An antibody facing the exposed beta sheet of small ribosomal subunit protein bS6, here from Chloroflexota, has two kinds of chemistry to satisfy at once. Isoleucines and a methionine form a nonpolar patch, while arginines, a lysine and acidic residues lie close around it. Covering such a surface displaces water from both, which is generally favorable for hydrocarbon and costly for any charge left without a partner. The structures and changes in binding described here are all predicted, and none is measured.

Target sequence: MRQYELILILQPDLDEETRSGVIERVNTMIIESGGEIIKTDIWGTRQLAYEIQDFREGFYIYMEVSLSPASSTDFSQNLRYIEPIIRYMLIKED

Starting antibody Fv: VH: QVQLVQSGAEVKKPGASVKVSCKAFGYTFTDDAFHWVRQAPGQGLEWVGWILILFDFTRYAQKFQGRVTMTRDTSISTAYMELSRLRSDDTAVYYCARGDDDYSYYVFDYWGQGTMVTVSS VL: DIQMTQSPSSVSASVGDRVTIACQASQSIDDELNWYQQRPGKAPQLLIYKASNLQSGVPSRFSGSGSGTDFTLTINSLQPEDFATYYCQQYESYPLTFGGGTKLEIK

Here is the predicted structure of the unmutated complex.
Amino acid sequence: MRQYELILILQPDLDEETRSGVIERVNTMIIESGGEIIKTDIWGTRQLAYEIQDFREGFYIYMEVSLSPASSTDFSQNLRYIEPIIRYMLIKED
Amino acid sequence: QVQLVQSGAEVKKPGASVKVSCKAFGYTFTDDAFHWVRQAPGQGLEWVGWILILFDFTRYAQKFQGRVTMTRDTSISTAYMELSRLRSDDTAVYYCARGDDDYSYYVFDYWGQGTMVTVSS
Amino acid sequence: DIQMTQSPSSVSASVGDRVTIACQASQSIDDELNWYQQRPGKAPQLLIYKASNLQSGVPSRFSGSGSGTDFTLTINSLQPEDFATYYCQQYESYPLTFGGGTKLEIK
């Protein structure tokens, strides 16, 4: 098991129910991969450094997670199929 | 074609600061990491730190913590490294290198030409 | 910090030779290792990523192998442009660290 920082950027115009649903789906994927959610921190709507899919803003979610290195690639690839997520980053924790 | 072009050589006195630029051409300057790596004359490579462009997220090697700042300006596709309180053992060629997001950001697929920084009394 | 030890520090060889360069990590890095080539006066260039994957545009005479702590770069049938310094780099943990380099010289 290794600790990672996961940053998600969601579409900015989602309602609260949809956002919560995305977070719950990501949590489920982590748990099903044998991982653990250490921390979730909602950063909220922020300006993007550049336009993504015609959005100038994104809704930022910061997470600290534990995943096996063997499962982290599949987890990361599966995030691509969650349509409200416009960008994500899974990086090694310091 | 991807190309990284760095600012010119600098000569500094001990205690000064230097800011090196790295301008990206031939792709969208947005989805990647930029690493800074230095090489003292006749020596090997040393990682200084990185910045994630989209997230404005930085991480520095501990030995540079407190002396280095990495920034970017997406409007001109340029990353920067500023190193303060320079010492003679900071004399090196400073490279910027792109970390491709297809490889989890830690594989340096394109490098700038390097910027010689000389610190002498 | 993870220390990367390269051997040999230098090697002399002729065009057409086969050369093997070793890189050893101070702890397991799984397959999270890259190889770079640096010609004199030039920036490094990526050859191999994730221990064994050949970067696009790199000649097939280059190959990488290993996992855990012991890694090798092999160059088959050396060409004149291959005389350079070679570095391994780990990315299992911060700080990212490089081996000391192996200088490949013409015999």

Antibody residues are marked HC (heavy chain) or LC (light chain) and are numbered sequentially along each chain. At the outset, CDR-H2 covers target I7, I9, M89 and I91, CDR-H1 meets target Y50 and R87, and CDR-H3 and the light chain surround target K92. Each step is compared with the parent sequence, the best design up to that point.

Step 1 makes HC F55->V/F57->I in CDR-H2 and comes out ahead in the prediction. HC F55 lies against target I7, I9, Y60 and M89, whereas valine reaches only I7 and M89. HC F57 rests on target I91, and its replacement just grazes I7 and I91. Meanwhile HC L54 picks up target M89 as HC Y105 loses it. Smaller side chains may let the loop fit the sheet more comfortably. Both mutations enter the parent sequence.

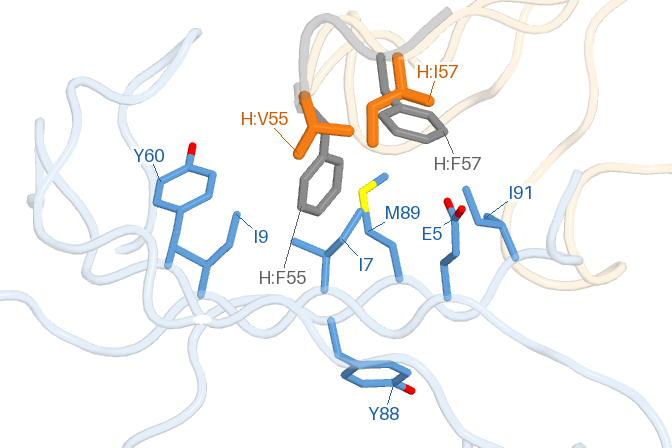
HC F55->V/F57->I is shown near target I7, I9, Y60, M89 and I91, with old side chains gray, new ones orange and target residues blue. Only one of the repeated predictions is pictured each time, with dashes for its possible hydrogen bonds; the description keeps to bonds found in a majority of the models.

Step 2, HC Y105->V/Y106->R in CDR-H3, is predicted to impair binding severely. In the parent, HC Y105 touches target I91, and HC Y106 lies along target K92 and hydrogen bonds to its backbone. The mutant cannot be placed reliably, so its contacts are unknown. Losing both rings and putting a positive charge near a lysine are plausible causes.

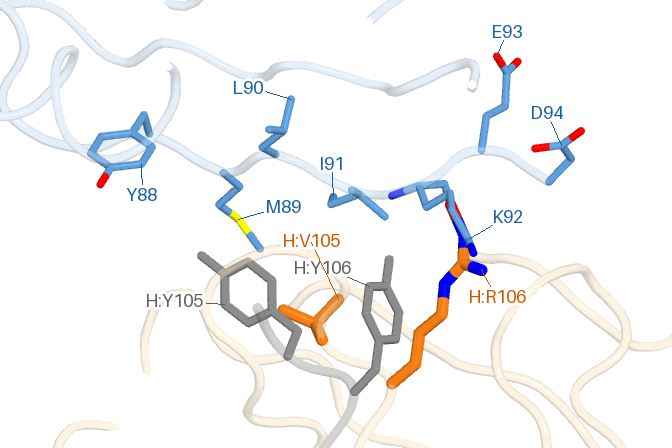
HC Y105->V/Y106->R is shown with the target stretch from Y88 to D94.

Step 3 tries LC E92->D in CDR-L3, and predicted binding is essentially unchanged. The shorter acid keeps the salt bridge to target R2 and adds a backbone hydrogen bond to it. Either length seems to serve, and the parent stays.

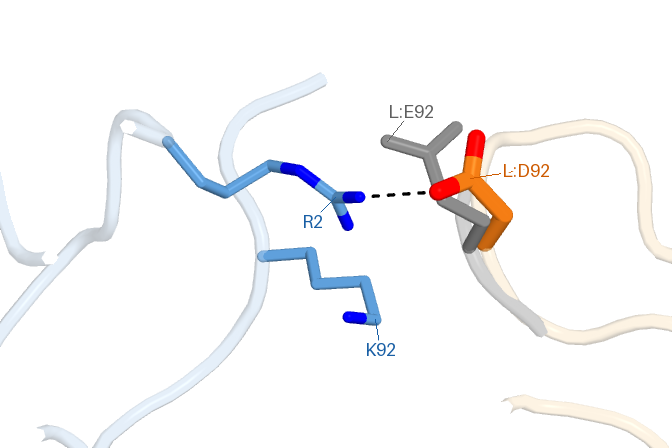
LC E92->D is shown beside target R2 and K92.

In step 4, HC L52->R in CDR-H2 is expected to hurt badly. Leucine spans target M89 and I91, but arginine keeps only M89, and the hydrogen bond from HC D31 to target Y50 is among the losses elsewhere. The likely problem is a charge over a nonpolar patch that cannot replace its water.

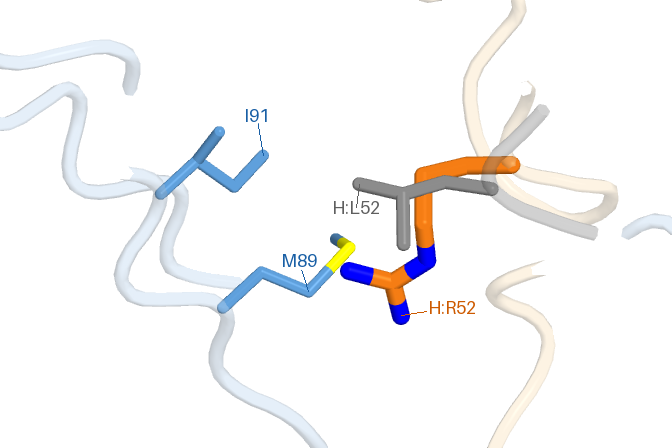
HC L52->R is shown with target M89 and I91.

Step 5, the reversion HC V55->F, comes out behind in the prediction. The ring adds target I9 and Y88 to the valine's contacts, but HC T30 loses its backbone hydrogen bond to target Y50, and HC L54 leaves target M89. Extra bulk here apparently unsettles other contacts. This isolates part of step 1: with HC I57 present, valine is preferred at HC 55.

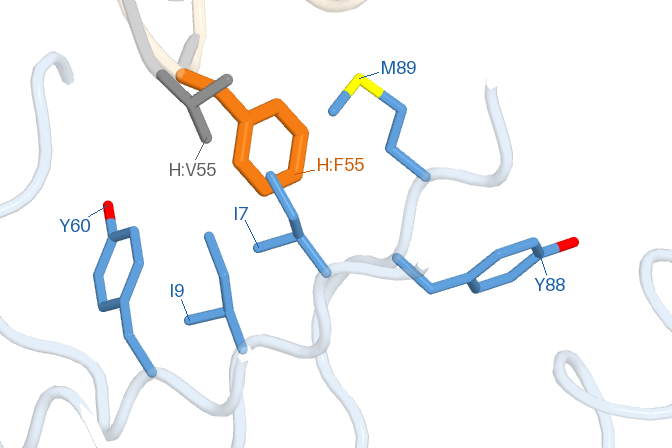
HC V55->F is shown among target I7, I9, Y60, Y88 and M89.

Step 6 combines HC D31->W/R59->E, in CDR-H1 and CDR-H2, and falls far behind in the prediction. HC D31 hydrogen bonds to target Y50 and pairs with target R87, whereas tryptophan simply leans on target R87, Y88 and M89. HC R59 forms salt bridges with target E5 and D94, and glutamate replaces them with a like charge near D94. Charge pairing is lost at two sites, and either could contribute.

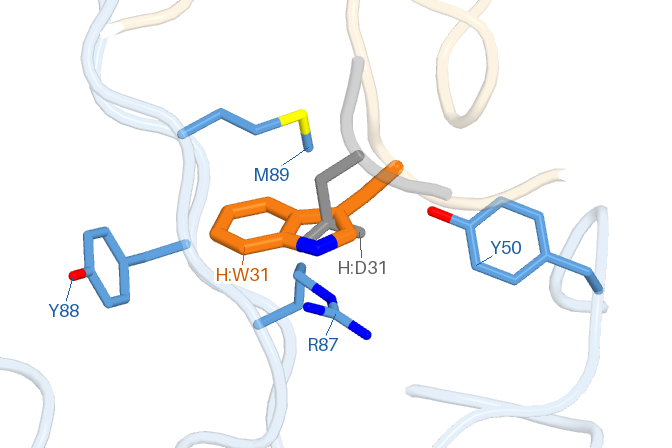
HC D31->W is shown with target Y50, R87, Y88 and M89.

Step 7, HC T30->L/Y106->D, is predicted to impair binding greatly. At HC 30 in CDR-H1, a backbone hydrogen bond to target Y50 gives way to nonpolar contact. HC D106 forms a salt bridge with target K92, but the tyrosine's packing and hydrogen bond disappear, as does the bridge from LC E32 to that lysine. The new ion pair may merely displace an existing one.

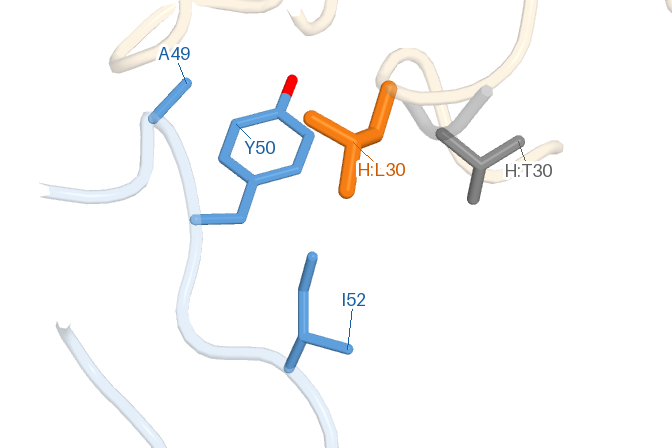
HC T30->L is shown near target A49, Y50 and I52.

Step 8 takes HC D31->W alone, which is expected to hurt. The indole only brushes target Y50 and R87. HC D101 now pairs with that arginine, seemingly without making up for the lost polar contacts. The penalty is smaller than in step 6, suggesting that HC R59->E adds harm there.

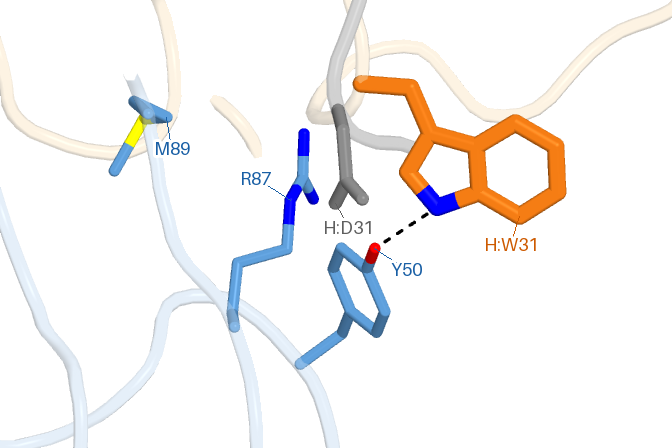
HC D31->W is shown beside target Y50, R87 and M89.

With HC L54->M/LC Y94->S, step 9 comes out far behind in the prediction. Methionine keeps the leucine's contacts with target I9, Y50, I52 and R87, losing only M89. In CDR-L3, LC Y94 lies across target K92, E93 and D94 and hydrogen bonds to the K92 backbone, while serine scarcely reaches D94. The contacts point to the tyrosine as the larger loss, though neither mutation is tested alone.

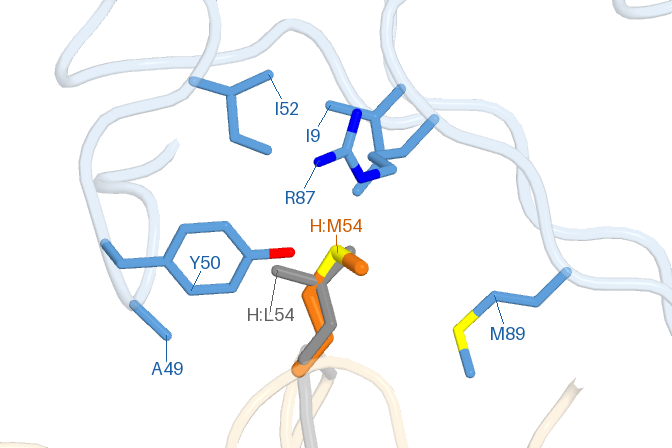
HC L54->M is shown among target I9, Y50, I52, R87 and M89.

Step 10, HC L54->V/Y105->F, is predicted to impair binding. Valine retains target Y50 and M89 but gives up I9, I52 and R87. Phenylalanine keeps the tyrosine's contact with target I91 and adds M89. Insufficient reach at HC 54 is the likelier explanation, but a role for the missing hydroxyl cannot be excluded.

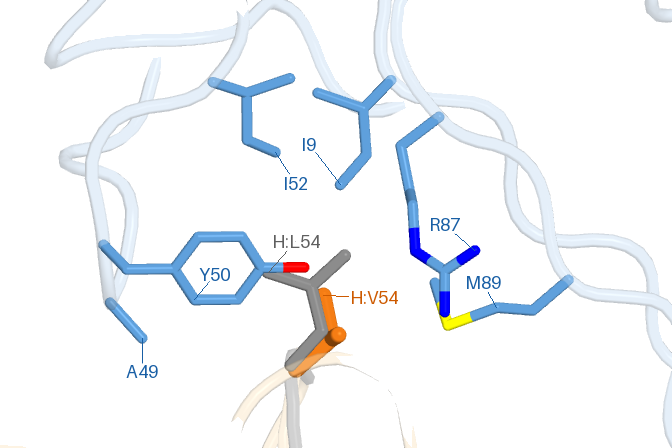
HC L54->V is shown with target I9, Y50, I52, R87 and M89.

Step 11 introduces LC N53->T/E92->D and comes out about level in the prediction. LC 53, in CDR-L2, makes no lasting target contact as either residue, and LC D92 engages target R2 as in step 3. Neither mutation is kept.

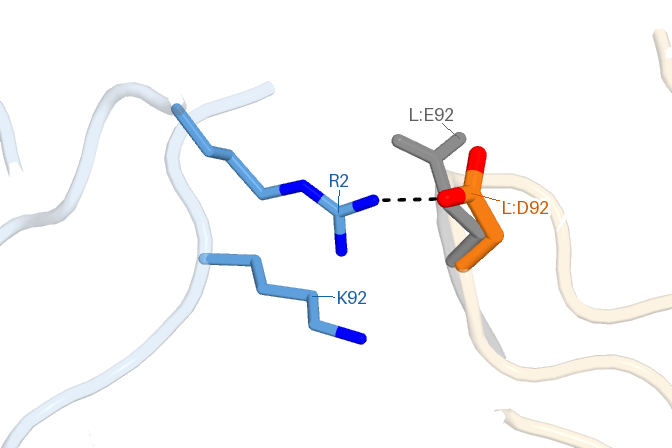
LC E92->D is shown with target R2 and K92.

In step 12, HC R59->Y is expected to hurt. Tyrosine hydrogen bonds to target E5, but the salt bridges to target E5 and D94 are gone. Together with step 6, this suggests that these acids are better served by a positive charge than by a neutral or negative group.

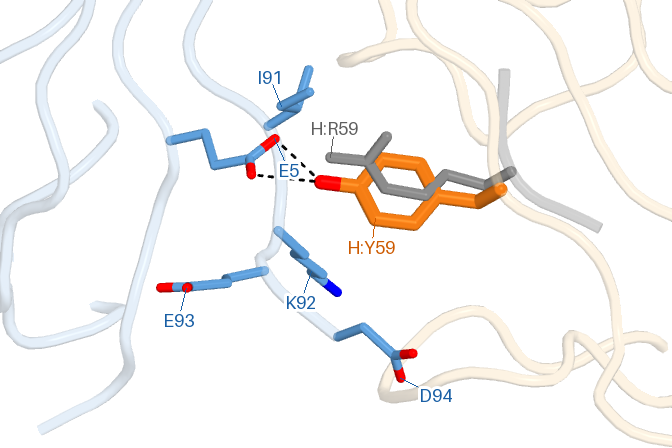
HC R59->Y is shown near target E5, K92 and D94.

Step 13, LC D30->I in CDR-L1, is predicted to improve binding. Aspartate hardly meets target P69, which sits in a helix, while isoleucine settles against it. The proline ring offers hydrocarbon and no charge, so a nonpolar neighbor probably suits it better. The mutation joins the parent sequence.

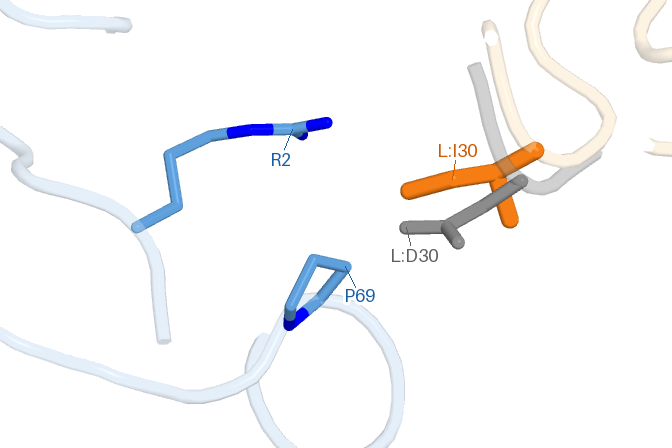
LC D30->I is shown with target R2 and P69.

Step 14 pairs HC L52->N/LC E32->D and lands far behind the new parent in the prediction. In CDR-L1, the shorter acid preserves the salt bridges to target R2 and K92. Asparagine, however, loses target I91 and only skims M89. As in step 4, a polar group over the nonpolar patch is the probable cause, although the light chain mutation may share the cost.

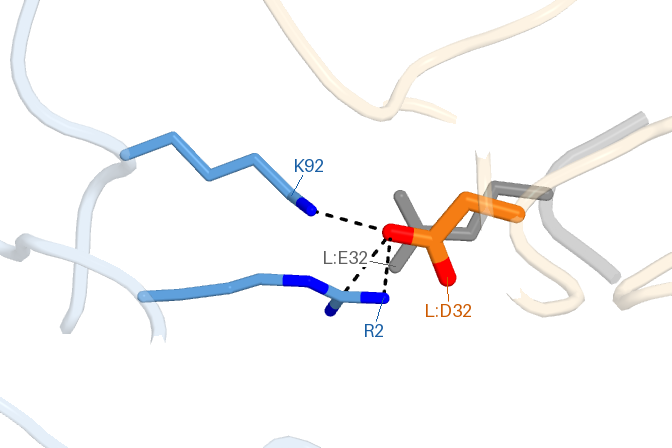
LC E32->D is shown beside target R2 and K92.

Step 15, HC D32->A/LC E92->D, is predicted to impair binding. LC D92 still pairs with target R2 and gains a backbone hydrogen bond to target K92. HC 32 has no stable target contact before or after, yet its neighbors HC T30 and D31 lose hydrogen bonds to target Y50. Since LC E92->D is neutral in earlier steps, HC D32 may help hold CDR-H1 in shape.

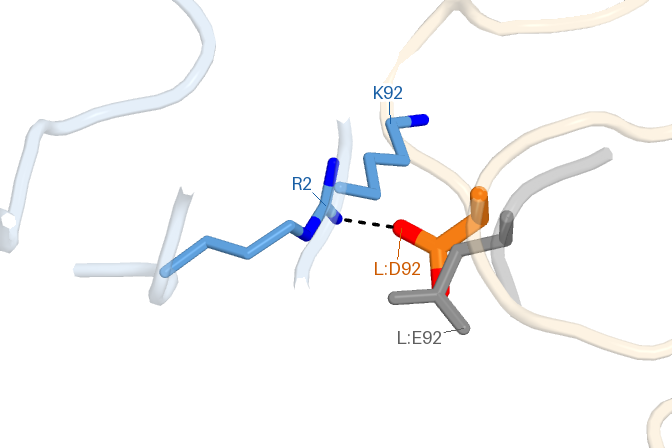
LC E92->D is shown near target R2 and K92.

The best design is that of step 13, carrying HC F55->V/F57->I and LC D30->I. It comes out far ahead of the start in the prediction, and its interface is modelled with confidence.

Final sequence: VH: QVQLVQSGAEVKKPGASVKVSCKAFGYTFTDDAFHWVRQAPGQGLEWVGWILILVDITRYAQKFQGRVTMTRDTSISTAYMELSRLRSDDTAVYYCARGDDDYSYYVFDYWGQGTMVTVSS VL: DIQMTQSPSSVSASVGDRVTIACQASQSIIDELNWYQQRPGKAPQLLIYKASNLQSGVPSRFSGSGSGTDFTLTINSLQPEDFATYYCQQYESYPLTFGGGTKLEIK

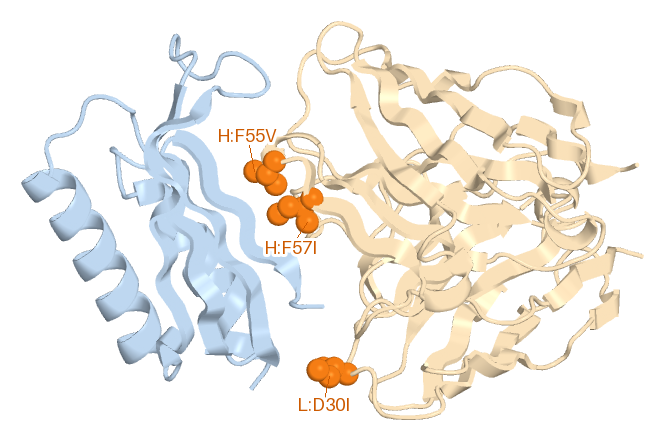
The whole final complex is shown with the target pale blue, the antibody pale orange and the side chains that differ from the start as orange spheres.

For this target, the predictions favor a nonpolar center of moderate bulk. HC W50, L52 and Y105 cover target I91, the latter two also meeting M89. Leucine at HC 54 reaches across to target I9 and I52, valine fares better than phenylalanine at HC 55, and isoleucine at LC 30 extends the nonpolar contact to target P69.

Around that center, the predictions favor matched charges: HC D31 for target R87, HC R59 for target E5 and D94, LC E32 for target R2 and K92, and either acid at LC 92 for target R2. They also favor keeping tyrosines at HC 106 and LC 94, which combine packing with hydrogen bonds to the target K92 backbone, and preserving HC T30 and D32, though all four are changed only in paired mutations. They argue against polar side chains at HC 52, against trading salt bridges for aromatic bulk, and against adding a contact at the expense of those already in place.